The target is the bacterial ribosomal subunit interface protein.

Target sequence: MQVQVNIDRSVQGGEKLTEFATSELETSLARFDGWVTRVEVHFTEETAAKGEDLRCAIEARPSGAQPVVVSHHASTAGEACVMAVKKLHKALDTRYSKAHDHKGADSIRHQDAGEPLDDVAEELTGEPLAK

Starting antibody Fv, numbered sequentially along each chain: VH: EVQLVQSGAEVKKPGESLNISCKASGYTFTDYNIAWVRQLPGKGLEWMGIIRLIKSVTRYSPSFQGQVTISADKSISTAYLQWRSLKASDSAVYYCARAGESPFGLDLWGRGTLVTVSS VL: QSVLTQPPSVSGAPGQRVTISCAGSSSNVFDVFGVYWYQQLPGTAPKLLIYGNNKRPSGVPDRFSGSKSGTSASLAITGLQAEDEADYYCQSAGFDPGITQVFGTGTKVTVL

Predicted complex (target, then binder):
């Protein structure tokens, strides 16, 4: 799969952040290789309270499905990246089962799979990404 | 309860092999990573390496590459640190630690395994 | 391999503020993951105090605070208490080659 990393001018890390994000995505998304052929990553700095000014947004384009977009805010670019990748893996996992399961789609309850998961939660986004 | 339980203290001779263990409980083992940290007597902490349990991918500090083997058995939620041939300079306390929600932050630690290697 | 240098020791009287510096050998050592801090009480395993430069895990008192500026990081302890007498370590992720973690040289805090 091809990973394109775009780092906003205000975000530090340069080639090291690019190398990390690429490696993290290739490792985490390896089972989706062939289905997801392109991933685009954006690092931005937003003026947010609480020192969580770094945002990582990731768009993945699975074949035959709508793009999946996720994002995460954190106090460092590395943390933002890892957490966004975990969100993406979970979202793609749901879509992968639906798209590649010969037993048909399990239900229409996958409707929310195409929406950004990060936009809503405020509650400190306390939802664990560990899956 | 969330914990890492390490195997007991070891007394060994130079040239012997050793396998020490770190068993996780109270959380989903494969959702996190396990790092190993050495502490020589009276010295600071040294990061030895980490195993990423999703793919069982291991990375070592350059100082420890080729010196030890880090592995895991996902079926019993256990990580391992292994030596083929111990040296007296391997006498230390060895900690396993879980990388928590923040990547590379070690938010859960075992109590340590004392390894004594003497002739 | 990156090196994180800390003073060997610092000391303060009860109630005072002490700071512990952590200096990296390159300008980008903290750029991606920031700095982590650990407390090791005598005879015990280390404990995470600070992650992501300045965030405290649940249960860590707010008299512990962290900061980062360029290649340097700092841990501050205000209202110093006898139970703060311990060894303190900073940590970062190094990038050459790949990702490795590096602990600082350690600082003993003594309460006078």
């Amino acid at each position: 799969m091809q990973v394109q990393v775009n780092i906003d001018r205000s975000v530090q890390g340069g080639e090291k952040l690019t190398e990390f994000a690429t490696s993290e995505l290739e490792t985490s998304l390896a089972r989706f290789d062939g289905w997801v052929t392109r991933v685009e990553v954006h690092f931005t700095e937003e003026t947010a309270a609480k020192g969580e000014d770094l945002r990582c947004a990731i768009e993945a384009r699975p074949s035959g499905a709508q793009p999946v977009v996720v994002s995460h805010h954190a106090s460092t670019a590395g943390e933002a990246c890892v957490m966004a990748v975990k969100k993406l893996h979970k979202a793609l996992d749901t879509r992968y089962s639906k798209a590649h399961d010969h037993k048909g789609a399990d239900s229409i309850r996958h409707q929310d799979a195409g929406e950004p998961l990060d936009d809503v939660a405020e509650e400190l986004t306390g939802e664990p990404l560990a899956k | 309860e969330v914990q890492l339980v390490q195997s007991g203290a070891e007394v060994k001779k130079p040239g012997e092999s050793l396998n020490i263990s770190c068993k996780a409980s109270g959380y989903t083992f494969t959702d996190y990573n396990i790092a190993w940290v050495r502490q020589l007597p009276g010295k600071g902490l040294e990061w030895m390496g980490i195993i990423r349990l999703i793919k069982s991918v291991t990375r070592y500090s350059p100082s420890f590459q080729g010196q030890v083997t880090i592995s895991a058995d996902k079926s019993i939620s256990t990580a391992y640190l292994q030596w083929r041939s111990l040296k007296a300079s391997d006498s230390a306390v060895y900690y396993c630690a879980r990388a928590g929600e923040s990547p590379f932050g070690l938010d859960l630690w075992g109590r340590g395994t004392l390894v004594t290697v003497s002739s | 391999q990156s090196v994180l240098t800390q003073p060997p020791s610092v000391s303060g009287a009860p109630g005072q503020r002490v700071t512990i510096s952590c200096a990296g050998s390159s300008s980008n050592v903290f750029d991606v993951f920031g700095v982590y801090w650990y407390q090791q009480l005598p005879g015990t395993a280390p404990k995470l105090l600070i992650y992501g430069n300045n965030k405290r895990p649940s249960g860590v008192p707010d008299r512990f605070s962290g900061s980062k500026s360029g290649t340097s990081a700092s841990l501050a302890i205000t209202g110093l208490q006898a139970e703060d007498e311990a060894d303190y370590y900073c940590q970062s992720a190094g990038f050459d080659p790949g990702i490795t973690q590096v602990f600082g040289t350690g600082t003993k805090v003594t309460v006078l």

All structures and changes in binding described here come from computation, and none has been checked by experiment.

The first trial, VH p.Asp31Ser/VL p.Asp31Phe, brings a large predicted loss against the starting design, which remains the incumbent. In CDR-H1, VH Asp31 only grazes the target's Lys86, while in CDR-L1, VL Asp31 rests against the target's loop residue Gln12. The variant cannot be placed on the target with confidence. Two negative charges go at once and a bulky ring arrives, so the blame cannot be assigned to either swap.

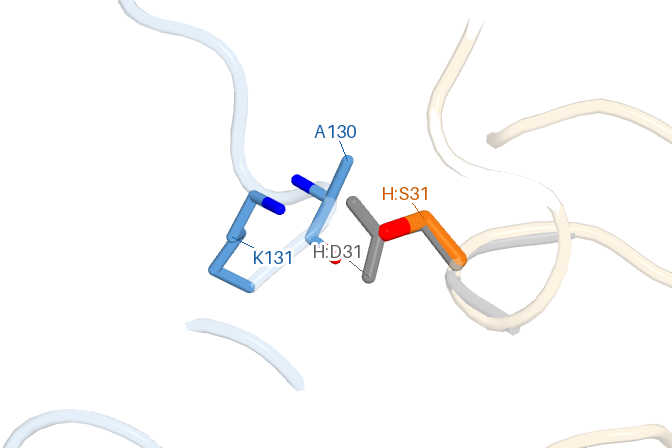
VH p.Asp31Ser, with the variant laid onto the earlier pose near target Ala130 and Lys131; the old side chain is gray, the new one orange and the target's residues blue. Each close-up shows one of several predicted models, with close polar atoms joined by dashes; the discussion ignores those that don't recur across predictions.

With VL p.Phe33Trp, predicted binding is sharply reduced and the swap is dropped. This CDR-L1 phenylalanine lies against the target's Phe20 and Gly78, both in helices, and with tryptophan no reliable pose emerges. A glycine lets a side chain come very close to a helix, and I suspect the larger indole does not fit that space.

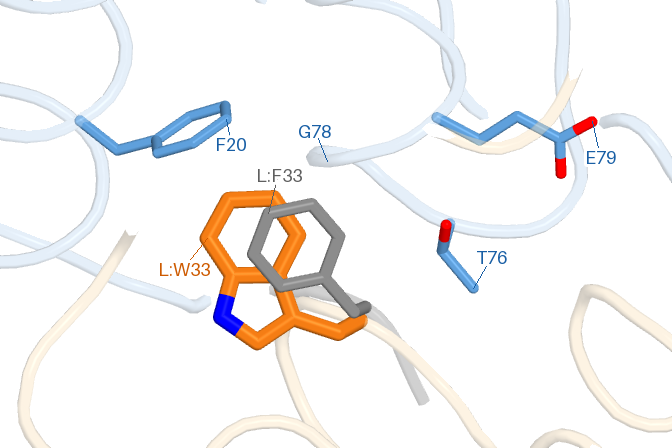
VL p.Phe33Trp with target Phe20, Thr76, Gly78 and Glu79.

VH p.Pro103Ile leaves predicted binding essentially unchanged, so the incumbent stays. The CDR-H3 proline sits on the target's Glu79 and Val82, whereas isoleucine finds no lasting contact. The pose shifts, VL Val32 loses its backbone hydrogen bond to target Thr76, and VL Ile99 leaves target Phe20. The contacts do not explain why this costs so little.

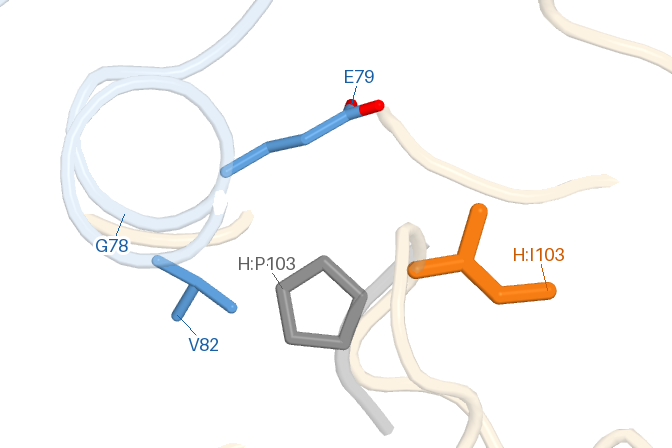
VH p.Pro103Ile with target Gly78, Glu79 and Val82.

The pair VH p.Glu101Pro/VL p.Pro57Ala scores about level with the incumbent in the prediction and is not kept. Glu101, in CDR-H3, brushes the target's Met83, and proline makes similarly faint contact with Val82, Met83 and Lys86. VL position 57, in CDR-L2, has no steady contact as either residue. Little seems to be at stake at either site in this pose.

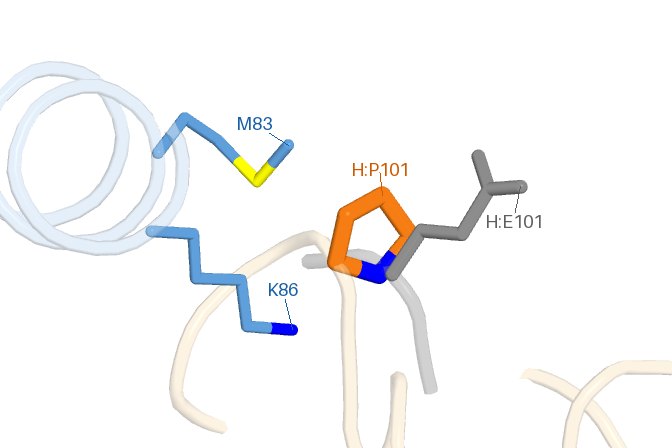
VH p.Glu101Pro with target Met83 and Lys86.

For VH p.Thr28Lys there is no clear predicted change, and the starting design stands. Neither threonine nor lysine at this CDR-H1 position holds on to the target, so the added charge has no steady partner. Elsewhere, VH Pro103 slips off target Glu79 at no evident cost.

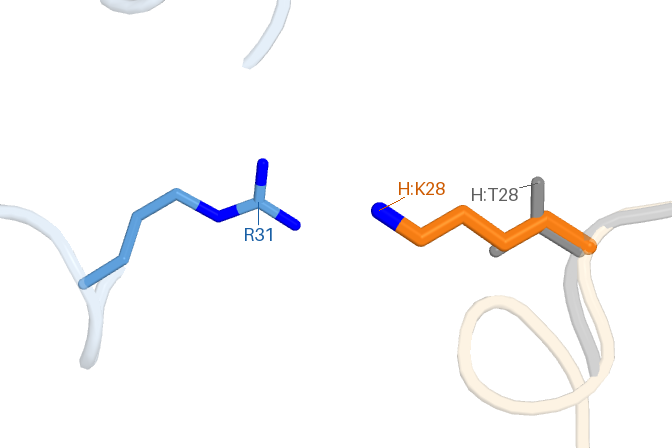
VH p.Thr28Lys near target Arg31, with the old binder laid onto the new pose.

VH p.Arg52Tyr gives a predicted gain and becomes the incumbent. The CDR-H2 arginine forms a salt bridge with the target's Glu24, while tyrosine makes no steady contact of its own. However, the pose shifts: VH Lys55 takes over the bridge to Glu24, and VH Glu101 settles against target Met83. The benefit therefore looks indirect, with a neighbor satisfying the same charge as the Fv reseats.

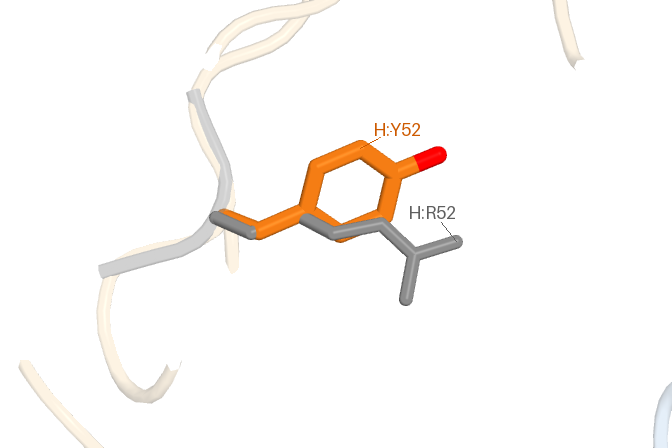
VH p.Arg52Tyr, with the old binder laid onto the new pose and no target residue near enough to draw.

Tried alone on this new background, VH p.Glu101Pro produces a predicted loss and is set aside. Glu101 now packs against target Met83, and proline only skims Met83 and Glu79. As the pose moves, VH Ser102 replaces Pro103 against target Glu79, and VL Asp31 leaves target Gln12. Proline's short, rigid ring may matter more now that the glutamate has a contact to lose, although the earlier test also included a second swap.

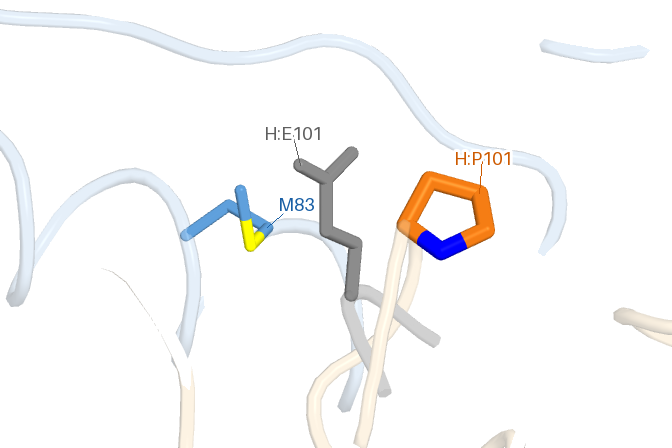
VH p.Glu101Pro with target Met83.

With VH p.Ile54Asp/VL p.Phe33Met, predicted binding is improved, and both swaps enter the incumbent. In CDR-H2, an isoleucine that hardly reaches the target's Lys86 becomes an aspartate that forms a salt bridge with it. Methionine, slimmer and more flexible than phenylalanine, keeps the contact with target Phe20 but releases Gly78. In the shifted pose, VH Lys55 packs against target His89, and VH Arg59 and Ser102 hydrogen bond to target Thr27 and Glu79 respectively, while VH Glu101 leaves Met83. The charge pairing is an attractive explanation, but this trial cannot separate the two swaps.

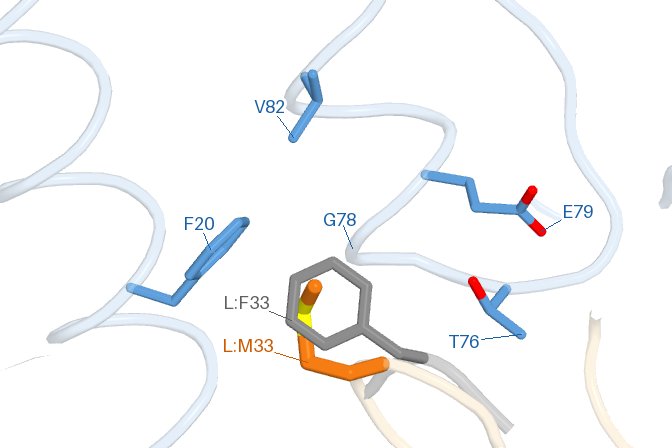
VL p.Phe33Met with target Phe20, Thr76, Gly78, Glu79 and Val82.

VH p.Asp31Ser/VL p.Met33Phe scores below the incumbent in predicted binding, and neither swap survives. By now the backbone of VH Asp31 hydrogen bonds to target Lys86; serine merely grazes target Glu123. The restored phenylalanine touches more than methionine does, covering target Phe20, Gly78 and Val82. But the pose shifts, breaking the VH Asp54 bridge to Lys86 and pulling VH Lys55 off target Ser28 and His89. Whichever swap is responsible, the extra VL packing does not appear to repay what CDR-H2 loses.

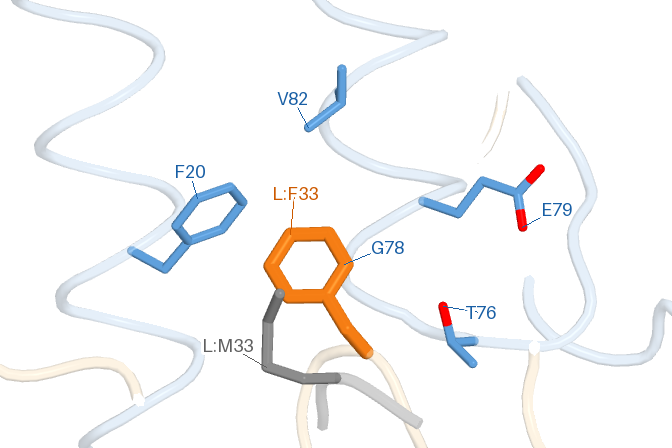
VL p.Met33Phe with target Phe20, Thr76, Gly78, Glu79 and Val82, the old binder laid onto the new pose.

Predicted binding is reduced by VL p.Asp31Leu, so the aspartate stays. Leucine trades the contact with target Gln12 for one with Gly13, and across the interface VH Asp54 and Lys55 lose their hold on target Lys86 and His89. This polar loop may offer little to a hydrophobic side chain, which would also fit the earlier result with phenylalanine, though that swap was not isolated.

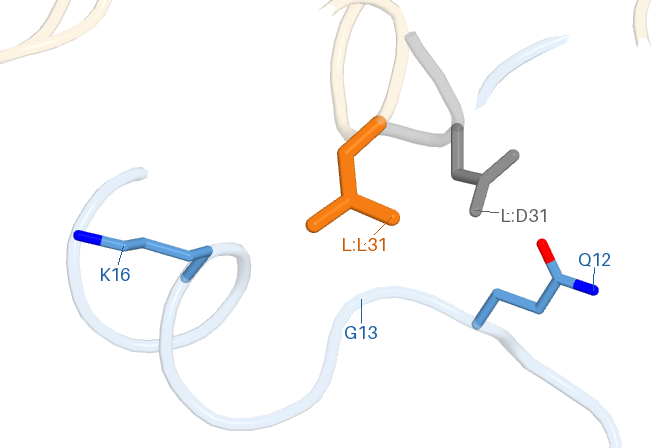
VL p.Asp31Leu with target Gln12, Gly13 and Lys16.

A predicted loss follows VL p.Tyr36Glu/VL p.Ile99Val, and the incumbent holds. Tyr36, in CDR-L1, lightly touches target Glu79, and Ile99, in CDR-L3, packs against target Phe20; neither replacement keeps a steady contact. Glutamate may be repelled by Glu79, and valine may be too short to reach the ring. The shifted pose gives VH Glu101 a salt bridge to target Lys86, but VH Asp31, Lys55 and Arg59 lose their contacts with Lys86, His89 and Thr27 respectively.

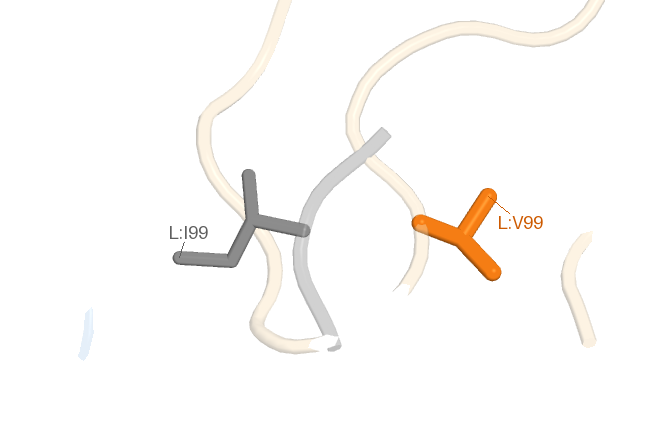
VL p.Ile99Val, with the old binder laid onto the new pose and no target residue within drawing distance.

VH p.Phe104Met scores far below the incumbent in the prediction and is discarded. The CDR-H3 ring packs against the target's Val82, a contact methionine does not sustain. The pose moves, and VH Asp31 and Asp54 lose their bonds to target Lys86 while VH Lys55 leaves His89. I read the rigid ring as a brace for the surrounding loops, a job a flexible chain does poorly even though it is also hydrophobic.

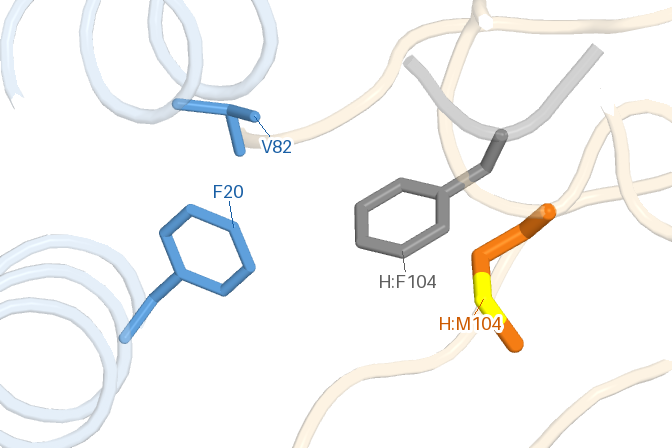
VH p.Phe104Met with target Phe20 and Val82.

The outcome of VL p.Lys55Gly is a predicted loss, so lysine is retained. This CDR-L2 side chain lies against the target's loop residue Ser75. Glycine has nothing to offer in its place, and the pose shifts. The lost packing, perhaps with a looser backbone, is the likely cost.

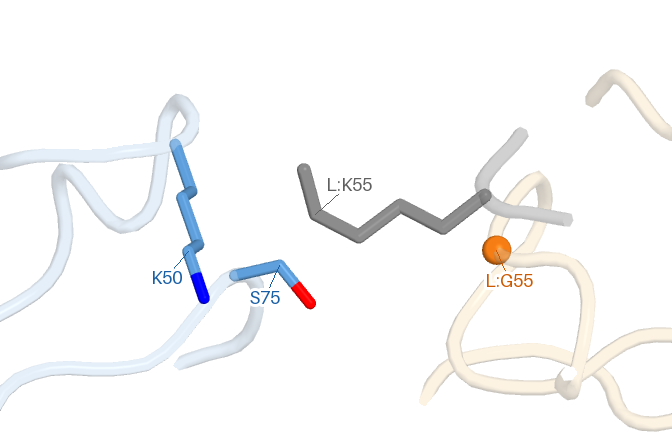
VL p.Lys55Gly with target Lys50 and Ser75.

With VL p.Tyr36Phe, predicted binding is reduced and the incumbent is unchanged. Removing just the hydroxyl ends the light contact with target Glu79. In the altered pose, VH Val57 reaches target Thr27, but the VH Asp54 bridge to Lys86 and the VL Asp31 contact with Gln12 are lost. A hydroxyl can donate a hydrogen bond to a carboxylate, so it may help orient the Fv more than its faint contact suggests.

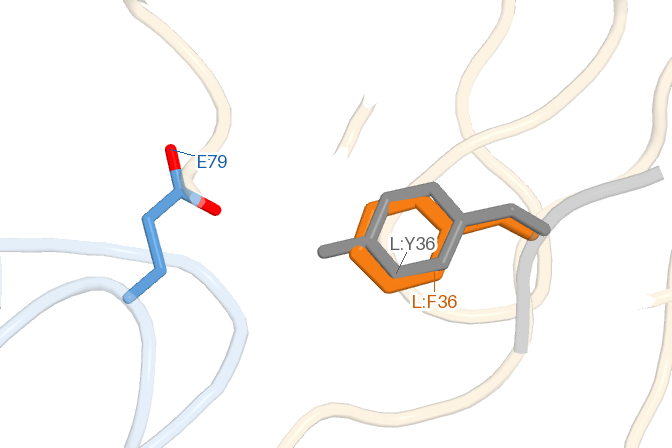
VL p.Tyr36Phe with target Glu79.

VH p.Asp54Glu/VL p.Val32Trp leads to a large predicted loss, and neither swap is carried forward. The longer acid hydrogen bonds to target His89 instead of bridging to Lys86. In CDR-L1, valine packs against target Leu17 and makes backbone hydrogen bonds to Thr76 and Gly78. Tryptophan spreads over Gly13, Lys16, Leu17 and Phe20 and keeps the Gly78 bond, but not the one to Thr76. The pose shifts, adding a backbone bond from VL Gly52 to target Ser75 while parting VH Lys55 from His89 and VH Ser102 from Glu79. Either the longer acid or the bulkier ring could be disturbing the fit.

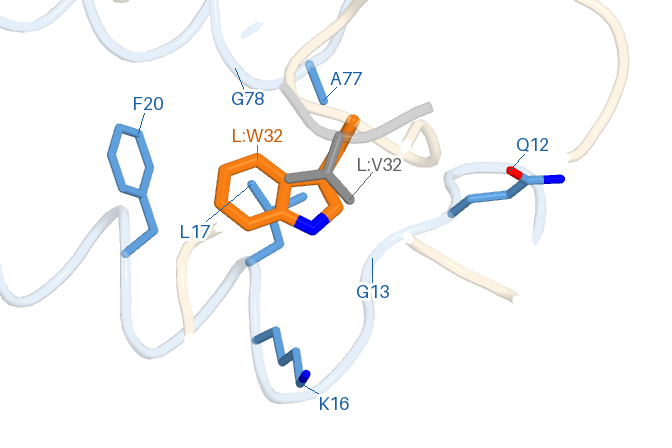
VL p.Val32Trp with target Gln12, Gly13, Lys16, Leu17, Phe20, Ala77 and Gly78, the old binder laid onto the new pose.

VH p.Lys55Ile yields a large predicted gain and becomes the incumbent. The CDR-H2 lysine hydrogen bonds to target Ser28 and packs against Ser28 and His89, whereas isoleucine nestles against Lys86, His89 and Lys90. In the new pose, VH Asn33 hydrogen bonds to Lys86 as the VH Asp31 backbone lets go, and VH Tyr52 and Asp54 both pack against that lysine. The swap probably helps twice, removing a positive charge beside a basic patch and laying a hydrophobic group on the lysines' hydrocarbon stems.

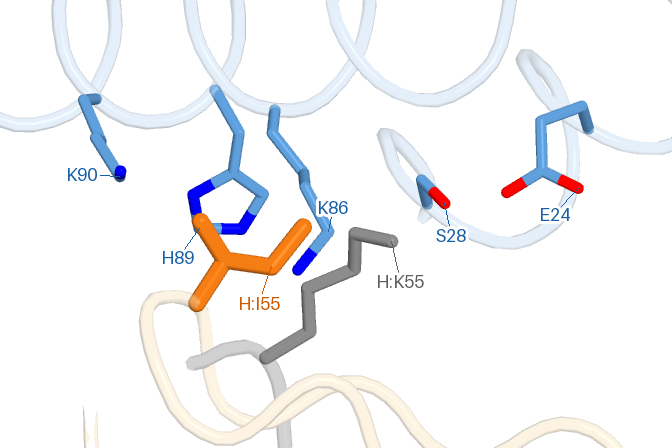
VH p.Lys55Ile with target Glu24, Ser28, Lys86, His89 and Lys90.

This is the best design of the run. It carries VH p.Arg52Tyr/VH p.Ile54Asp/VH p.Lys55Ile/VL p.Phe33Met, has a confidently modelled interface, and scores far above the start in predicted binding.

Final sequence: VH: EVQLVQSGAEVKKPGESLNISCKASGYTFTDYNIAWVRQLPGKGLEWMGIIYLDISVTRYSPSFQGQVTISADKSISTAYLQWRSLKASDSAVYYCARAGESPFGLDLWGRGTLVTVSS VL: QSVLTQPPSVSGAPGQRVTISCAGSSSNVFDVMGVYWYQQLPGTAPKLLIYGNNKRPSGVPDRFSGSKSGTSASLAITGLQAEDEADYYCQSAGFDPGITQVFGTGTKVTVL

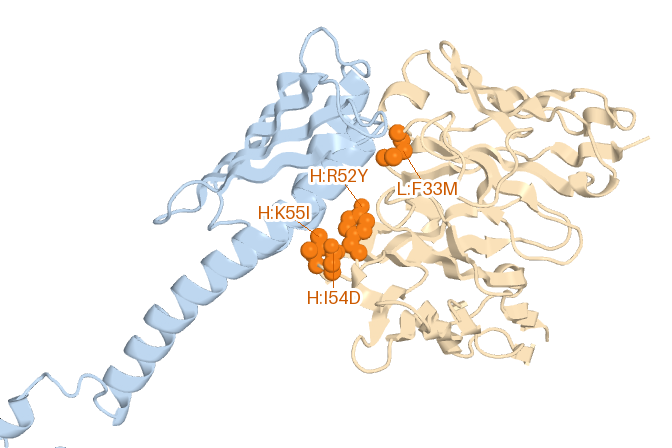
The whole final complex, with the target pale blue, the binder pale orange and the side chains that differ from the start as orange spheres.

What the predictions favor is, first, a close fit to the target's basic patch of Lys86, His89 and Lys90. In the final model, a short acid at VH 54 bridges both lysines, a branched hydrophobe at VH 55 packs against all three residues, and VH Asn33 hydrogen bonds to Lys86. VH Tyr52 lies on target Val82 and Lys86 and hydrogen bonds to Glu24. Positive charge is useful on that side of the site, where VH Arg59 pairs with target Glu24 and hydrogen bonds to Ser23 and Thr27.

In the middle, the predictions favor an aromatic ring at VH 104 against target Val82, with VH Pro103 alongside, and hydroxyls at VH Ser102 and VL Tyr36 for target Glu79. Target Phe20 is covered by moderately sized hydrophobes, VL Val32, Met33 and Ile99, with the Val32 backbone bonded to target Gly78. At the edges, VL Asp31 and VL Lys55 are worth keeping.

The models argue against lysine at VH 55, methionine at VH 104, tryptophan at VL 33, a hydrophobe at VL 31 and loss of the VL 36 hydroxyl. Tryptophan at VL 32 is also suspect, though it is never tested alone. Above all, they warn against judging a swap by its local contacts, since several VL variants with reduced predicted binding also loosen the hold of CDR-H2 on the basic patch.